The target was DNA polymerase subunit beta from the TACK group, possibly a single domain of it. Its binding site combined helical surfaces with neighbouring loops.

Target sequence: MLKEWRAWVSRIARVVGELVPSPEVYVIGSVVRGDYVGGNDVDILIVSKHVPEDLRGRGVVKALIEERANLPYYHPFEIHVLRPEEVEYYIRRAGSAVIRVK

Starting antibody Fv: VH: EVQLVQSGAEVKKPGSSVKVSCKASGGPLKLYSDSWVRQAPGQGLEWMGAIITGLGEINYAQKFQGRVTITADESTSTAYMELSSLRSEDTAVYYCARTRGLGPALLYWGQGTLVTVSS VL: NFMLTQPHSVSESPGKTVTISCTRSSGSIGKEPVQWYQQRPGSAPTTVIYENSKRPSGVPDRFSGSIDSSSNSASLTISGLKTEDEADYYCQSYDDSSKSLIFGGGTKLTVL

Structure prediction before any mutation:
Amino acid sequence: MLKEWRAWVSRIARVVGELVPSPEVYVIGSVVRGDYVGGNDVDILIVSKHVPEDLRGRGVVKALIEERANLPYYHPFEIHVLRPEEVEYYIRRAGSAVIRVK
Amino acid sequence: EVQLVQSGAEVKKPGSSVKVSCKASGGPLKLYSDSWVRQAPGQGLEWMGAIITGLGEINYAQKFQGRVTITADESTSTAYMELSSLRSEDTAVYYCARTRGLGPALLYWGQGTLVTVSS
Amino acid sequence: NFMLTQPHSVSESPGKTVTISCTRSSGSIGKEPVQWYQQRPGSAPTTVIYENSKRPSGVPDRFSGSIDSSSNSASLTISGLKTEDEADYYCQSYDDSSKSLIFGGGTKLTVL
Repeated sequence: MLKEWRAWVSRIARVVGELVPSPEVYVIGSVVRGDYVGGNDVDILIVSKHVPEDLRGRGVVKALIEERANLPYYHPFEIHVLRPEEVEYYIRRAGSAVIRVK
Repeated sequence: EVQLVQSGAEVKKPGSSVKVSCKASGGPLKLYSDSWVRQAPGQGLEWMGAIITGLGEINYAQKFQGRVTITADESTSTAYMELSSLRSEDTAVYYCARTRGLGPALLYWGQGTLVTVSS
Repeated sequence: NFMLTQPHSVSESPGKTVTISCTRSSGSIGKEPVQWYQQRPGSAPTTVIYENSKRPSGVPDRFSGSIDSSSNSASLTISGLKTEDEADYYCQSYDDSSKSLIFGGGTKLTVL
């Protein structure tokens, strides 16, 4: 699953486009550099000003992304539903290990 | 395919209220918004407000704030718009329209409900 | 709220190409997605373009949408014009500050 992360991220990005308008989708972490050694999470940032401000609402969006993308119960993807003002925090922590996929 | 079917035409007196329904069928959408849009005779489209199903959020156009109430009954897949204190200038066709997800695109439209306000 | 300004009417001959403009009064066009709706006389609107340039299933590819940042406008282009395209056309976008949908005033397309 981790070695095929590009295919899964493409599916997730497609599902996101059905739920959230004009989304930005980023992937951060060691897989961006080709590091597939086990135990690493793949952080996916879903960015839009149309996502809810509250944690409950973001949880609804996240759950629907996982359901529609047919993610297995155990998977390496950490999906973060973010508003634009929140993305800098994650990008700064990731350093150079960032790809924008949408 | 999502289909929206609205309640029938109504004739109302000034000062009364009207409640228009919009029943959805088809499509397993879990996150969407239902907007209400009206069109007076010979005029353009005017957004009145929306309810976002899944999140419970409701937004009204400032012009209608205080006169419009938008609700939904998820058990019957039906949205409602109630407009109070009717005036003759409220004579219009009232449409419901539905998005996909949180997007602002109105992808599915009801057939419209003519509301005539006359004495 | 910002305004979306459309020409009141446009006309063109069958087989030709027409462009309907939608100019945004403040803020950048296209940052919020722009939609286009077609309304034939006596009928409900239908969606012909969403998210700036996407077509719903069943909309012919002779309908296209574009954004022009320099004029701060969106455009609906209809090529190979047919008499059935005679309708009113509305652009629409979203105003995040008021959480409102904004419609343009509408354009009557006549096919001569």

Every structure and outcome here was predicted, and none came from a binding measurement. HC and LC mark the binder's heavy and light chains, each numbered sequentially rather than by an antibody scheme; unprefixed residues belong to the target. Each step was ranked against the template, the best design up to that point.

At the start, HC K30 and HC L31 lay against L64, with HC K30 also forming a salt bridge to E67. HC L55 covered P52, G57 and V60, HC L102 shared a backbone hydrogen bond with L19, and HC P104 rested on P21. LC E32 paired with K49 and hydrogen-bonded to H50, which also met LC Y94.

Step 1, HC P28I in CDR-H1, left the ranking about the same. Proline had only grazed R68, whereas isoleucine made a backbone hydrogen bond to it. The extra bond brought no evident benefit, and proline stayed.

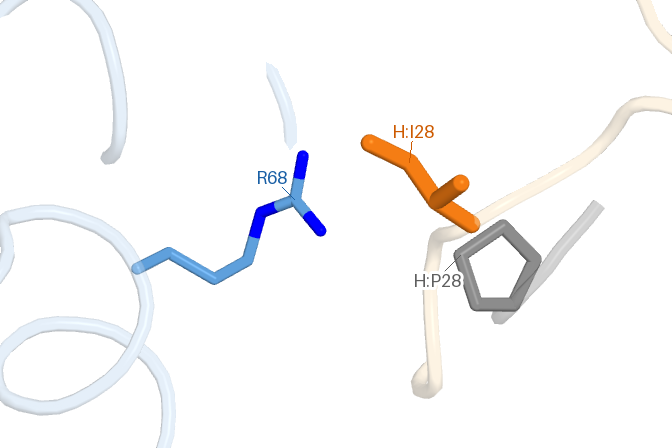
HC P28I beside R68, with the old side chain gray, the new one orange and target residues blue. Here and below, any dashes link polar atoms that lie close in one sampled model; only those that persist from model to model count as bonds in the text.

Step 2, HC L55H/G101D, ranked worse. Leucine in CDR-H2 had covered P52, G57 and V60, and glycine in CDR-H3 had skimmed E18 and L19; neither replacement could be placed reliably. Lost hydrophobic packing or an acid near E18 might have been responsible, but the swaps were not tested separately.

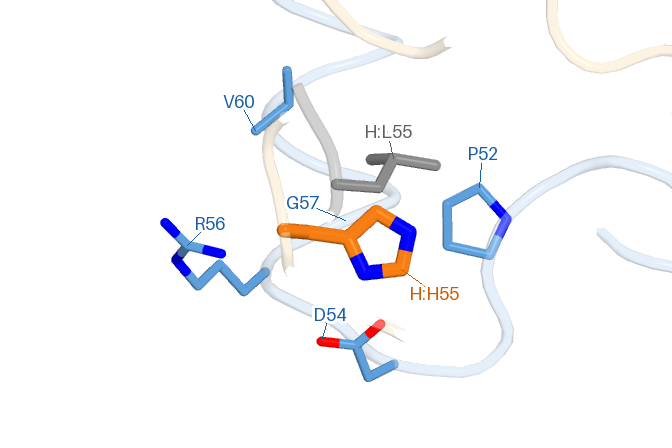
HC L55H with P52, D54, R56, G57 and V60.

In step 3, LC P33E in CDR-L1 gave a predicted gain and entered the template. Proline had made no consistent contact. Glutamate formed a salt bridge with K49 and both packed against and hydrogen-bonded to H50, while LC E32 gave up its own bond to H50. An acid here probably complemented the positive charge and hydrogen-bond donors of this loop.

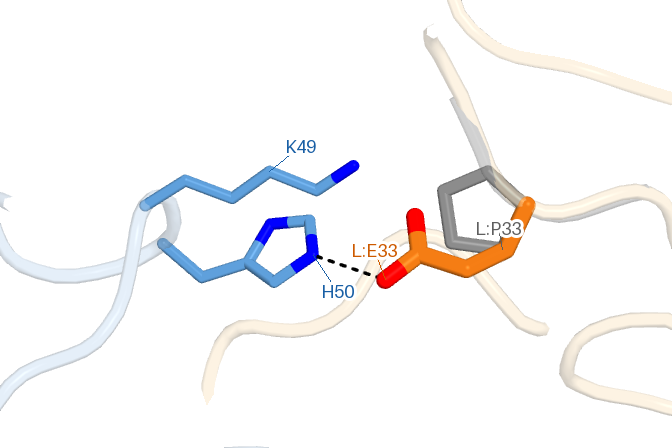
LC P33E with K49 and H50, the old binder overlaid on the new pose.

Step 4, HC G103F in CDR-H3, made little difference to predicted binding and was not kept. Glycine had brushed P21 and H50, while the ring lay across L19, V20 and P21. HC L102 traded V20 for V51 and LC E32 lost its K49 salt bridge, perhaps offsetting the added packing.

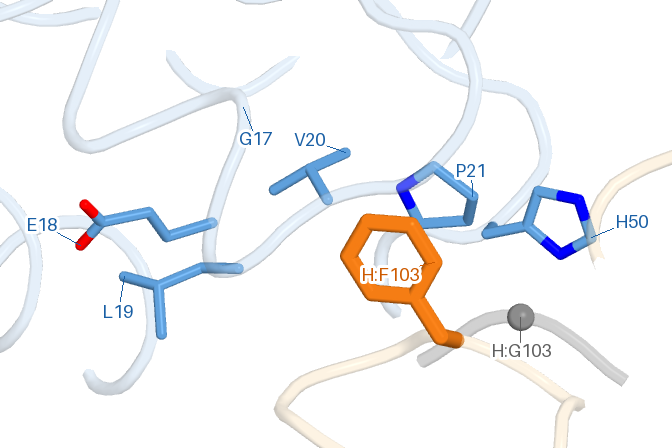
HC G103F with G17 through P21 and H50.

With HC L102N in step 5, predicted binding was far weaker. Besides its backbone bond to L19, this CDR-H3 leucine had nestled against V20, H50 and P52. Asparagine had no well-defined placement, suggesting that a small polar side chain could not anchor the loop on this largely nonpolar patch.

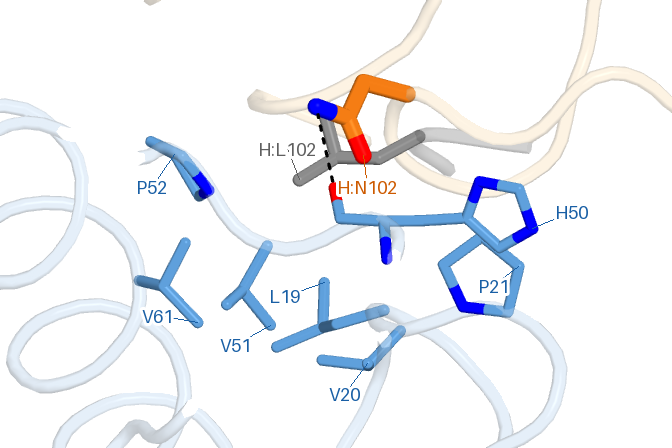
HC L102N among L19, V20, H50 and P52.

Step 6, LC E33H, was expected to reduce affinity. Histidine contacted P21 and hydrogen-bonded to S22, replacing glutamate's links to K49 and H50. LC E32 and LC Y94 regained contact with H50, but this apparently did not repay the lost salt bridge.

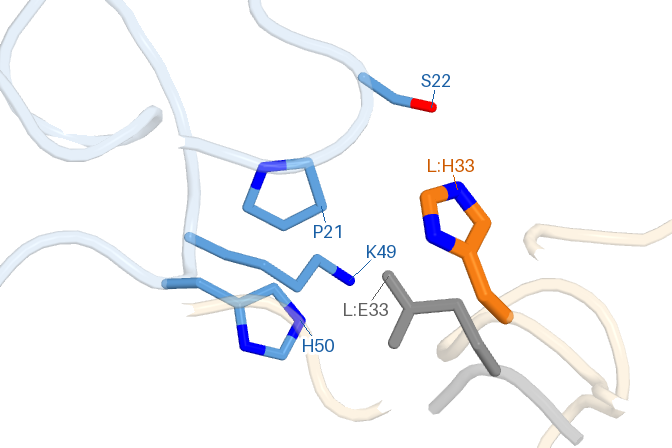
LC E33H with P21, S22, K49 and H50.

Step 7 tried LC E51I in CDR-L2, a predicted loss. Glutamate had rested on P21 and hydrogen-bonded to S22; isoleucine hardly reached either. HC P104 gained contact with P21, but HC L102 left V20 and LC E32 lost its K49 bridge. The S22 hydroxyl probably needed a polar partner.

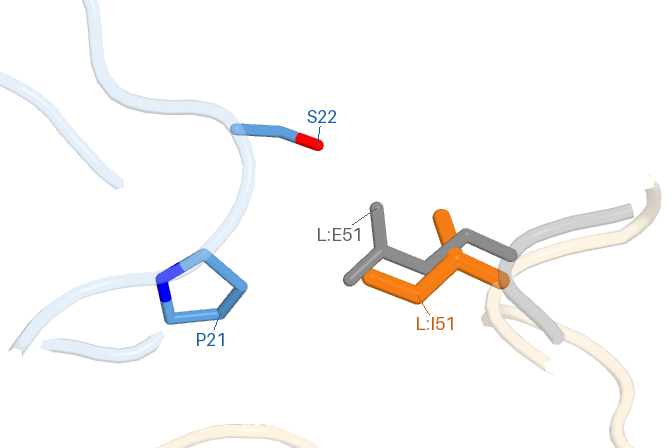
LC E51I beside P21 and S22.

HC P28T, in step 8, ranked better and was carried forward. In this template proline had made a backbone hydrogen bond to R68, which threonine only grazed, while HC L31 gained packing against L19. The contacts at the swap did not explain the gain; a subtle adjustment of CDR-H1 was one possibility.

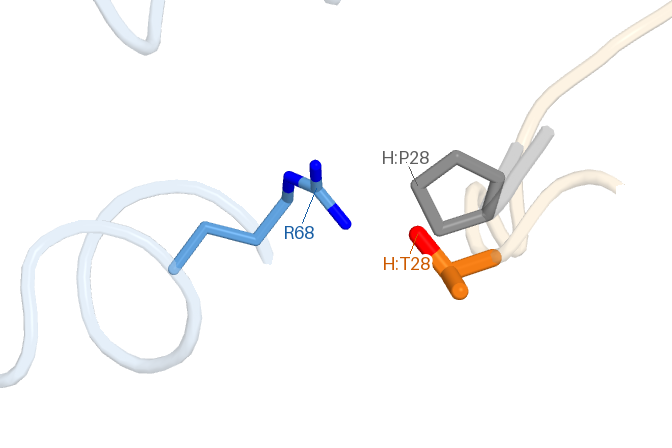
HC P28T beside R68.

Step 9, HC L102W, brought a large predicted loss. Leucine's bond to L19 and its fit against V20, H50 and P52 gave way to an uncertain placement. Taken with the asparagine variant, this suggested that size and shape mattered here as well as hydrophobicity.

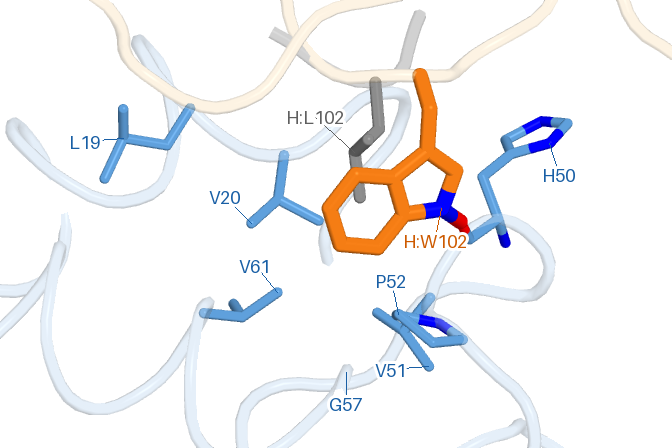
HC L102W among L19, V20, H50, V51 and P52.

For LC K31D in step 10, the ranking held about level, so lysine stayed in CDR-L1. Both residues made a backbone hydrogen bond to K49, which may explain why charge reversal was tolerated, although LC E33 lost its salt bridge.

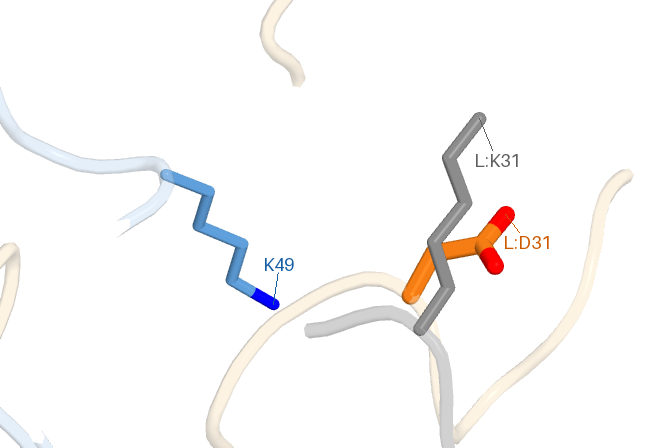
LC K31D beside K49.

Step 11 applied HC G103F to the newer template; it ranked about the same and was set aside. Glycine had scarcely met P21, whereas phenylalanine spanned E18 through P21. HC L102 gained V51, but HC L31 lost L19, possibly another even trade.

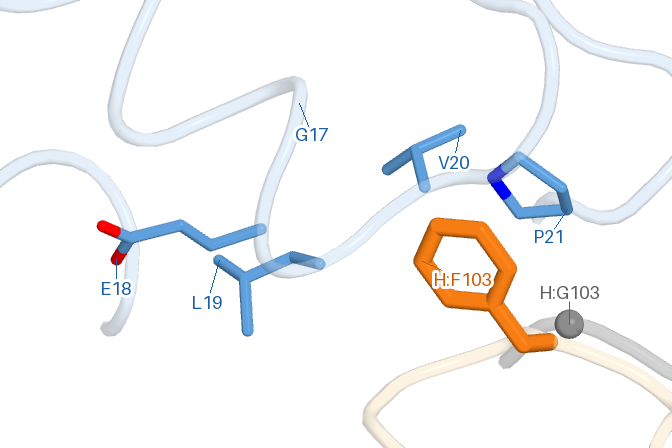
HC G103F with G17 through P21.

In step 12, HC L29R/L55Y weakened predicted binding. HC L29 had packed against L19 and R68; arginine bonded to the E18 backbone but put positive charge near R68. Tyrosine kept P52 and G57 while losing V60 and the backbone bond to R56. HC E57 also approached the like-charged D54, and HC L31 left L19. Either swap could have contributed.

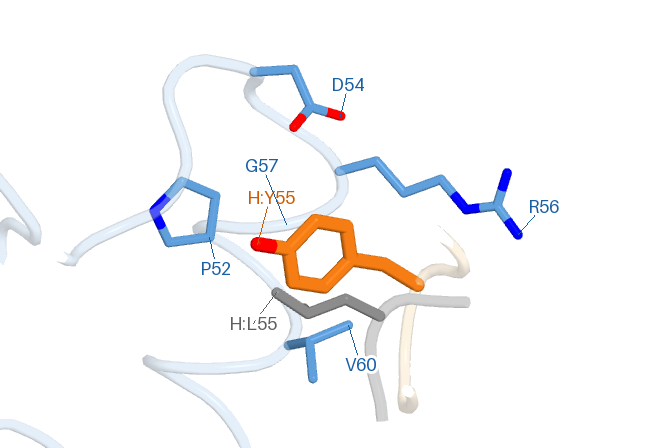
HC L55Y with P52, D54, R56, G57 and V60.

Step 13, HC L55T, ranked worse. Of leucine's contacts with P52, R56, G57 and V60, threonine retained only G57, and LC K99 came near the similarly charged R83. The shorter, more polar side chain probably could not span the patch.

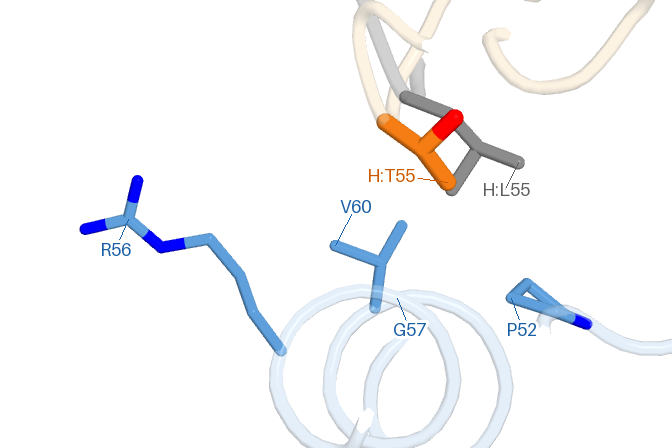
HC L55T with P52, R56, G57 and V60.

Step 14, HC L29T/LC E33H, was expected to reduce affinity. Threonine kept only faint contact with L19 and R68, where leucine had packed, and histidine engaged S22 instead of K49 and H50. H50 gained LC E32 and LC Y94 as partners but lost HC L102. Since the histidine swap alone had ranked worse, threonine's share was unclear.

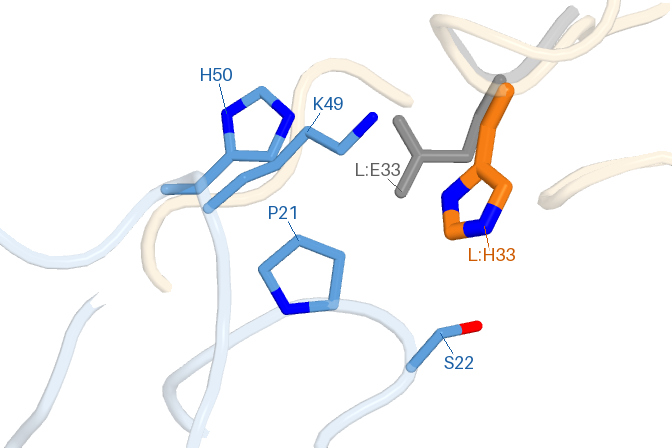
LC E33H with P21, S22, K49 and H50.

With HC G54R in step 15, predicted binding was stronger, and this CDR-H2 swap joined the template. Glycine had barely reached V60, while arginine lay against it. No salt bridge appeared, so the benefit plausibly came from the aliphatic part of the side chain.

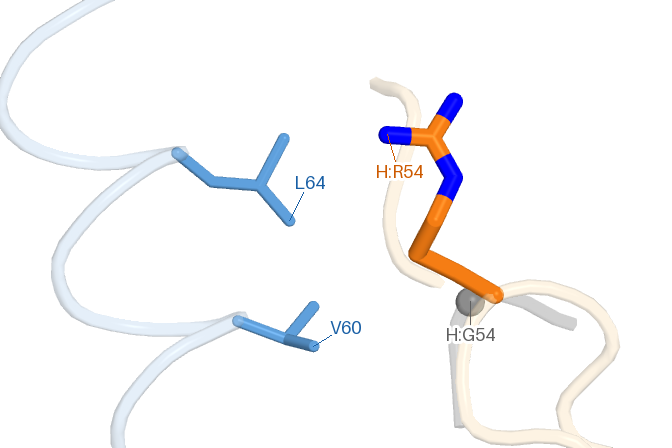
HC G54R beside V60 and L64.

Step 16, HC G103F/LC Y94N, gave a predicted gain and became the template. Phenylalanine replaced glycine's glancing contact at P21 with packing along E18 through P21, while HC L102 lost V20 and LC E32 its K49 bridge. In CDR-L3, neither tyrosine nor asparagine held a lasting target contact. The phenylalanine swap had been neutral on earlier templates, and the contacts did not reveal whether asparagine, the pairing or the changed template made the difference.

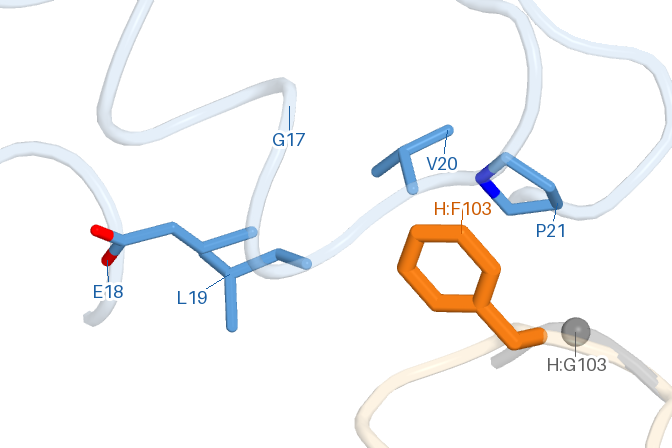
HC G103F with G17 through P21.

Step 17, HC L55I, was a predicted loss. Isoleucine retained V60 but lost P52, G57 and the backbone bond to R56, and HC R54 slipped off V60. Because the two isomers are similarly hydrophobic, branching close to the backbone probably spoiled the fit.

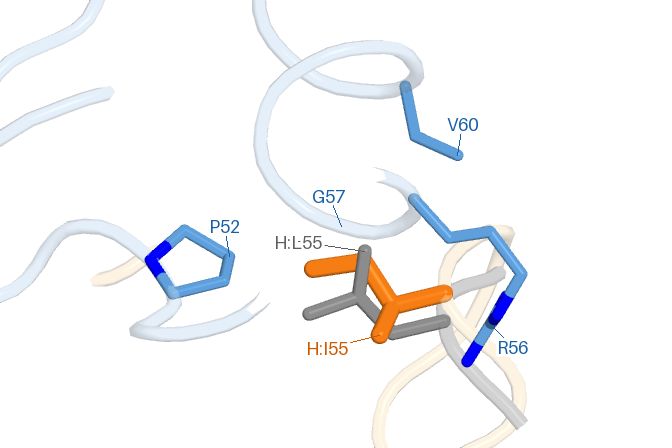
HC L55I with P52, R56, G57 and V60.

The best variant in the series came from step 16, carrying HC P28T/G54R/G103F and LC P33E/Y94N. It ranked far better than the start, and its interface was predicted with confidence.

Final sequence: VH: EVQLVQSGAEVKKPGSSVKVSCKASGGTLKLYSDSWVRQAPGQGLEWMGAIITRLGEINYAQKFQGRVTITADESTSTAYMELSSLRSEDTAVYYCARTRGLFPALLYWGQGTLVTVSS VL: NFMLTQPHSVSESPGKTVTISCTRSSGSIGKEEVQWYQQRPGSAPTTVIYENSKRPSGVPDRFSGSIDSSSNSASLTISGLKTEDEADYYCQSNDDSSKSLIFGGGTKLTVL

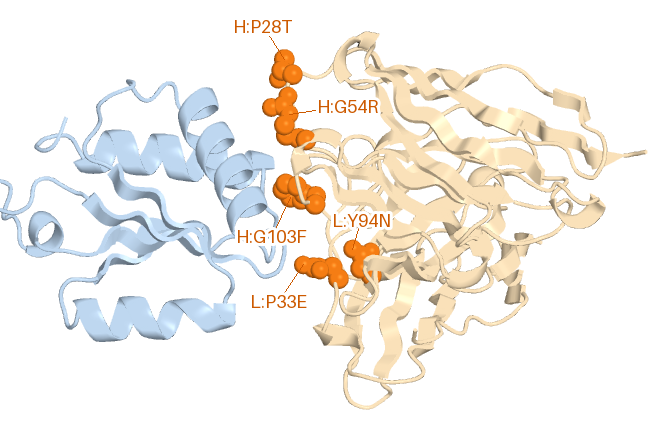
The whole final complex, with the target pale blue, the binder pale orange and side chains that differ from the start as orange spheres.

Overall, the predictions favored two leucine anchors: HC L102 against L19 and H50, and HC L55 across P52, G57 and V60. On the polar side they favored glutamates, with LC E33 facing K49 and H50 and LC E51 near S22. Along the helical surface they preferred a long side chain on V60, as in HC R54, and the small polar HC T28, which hydrogen-bonded to R68 in the final model. That model also retained nonpolar packing on L19 from HC L29 and HC L31, and salt bridges from HC K30 to E67 and LC K99 to E53. An aromatic ring at HC 103 was accommodated, but accompanied a gain only alongside LC Y94N on a later template.

The swaps to avoid, on these predictions, were above all a small polar or very bulky residue at HC 102, followed by beta-branched residues at HC 55 and removal of the acid at LC 33 or LC 51. Rings at HC 55 and added like charges near E18 or R68 were also suspect, though tested only in pairs.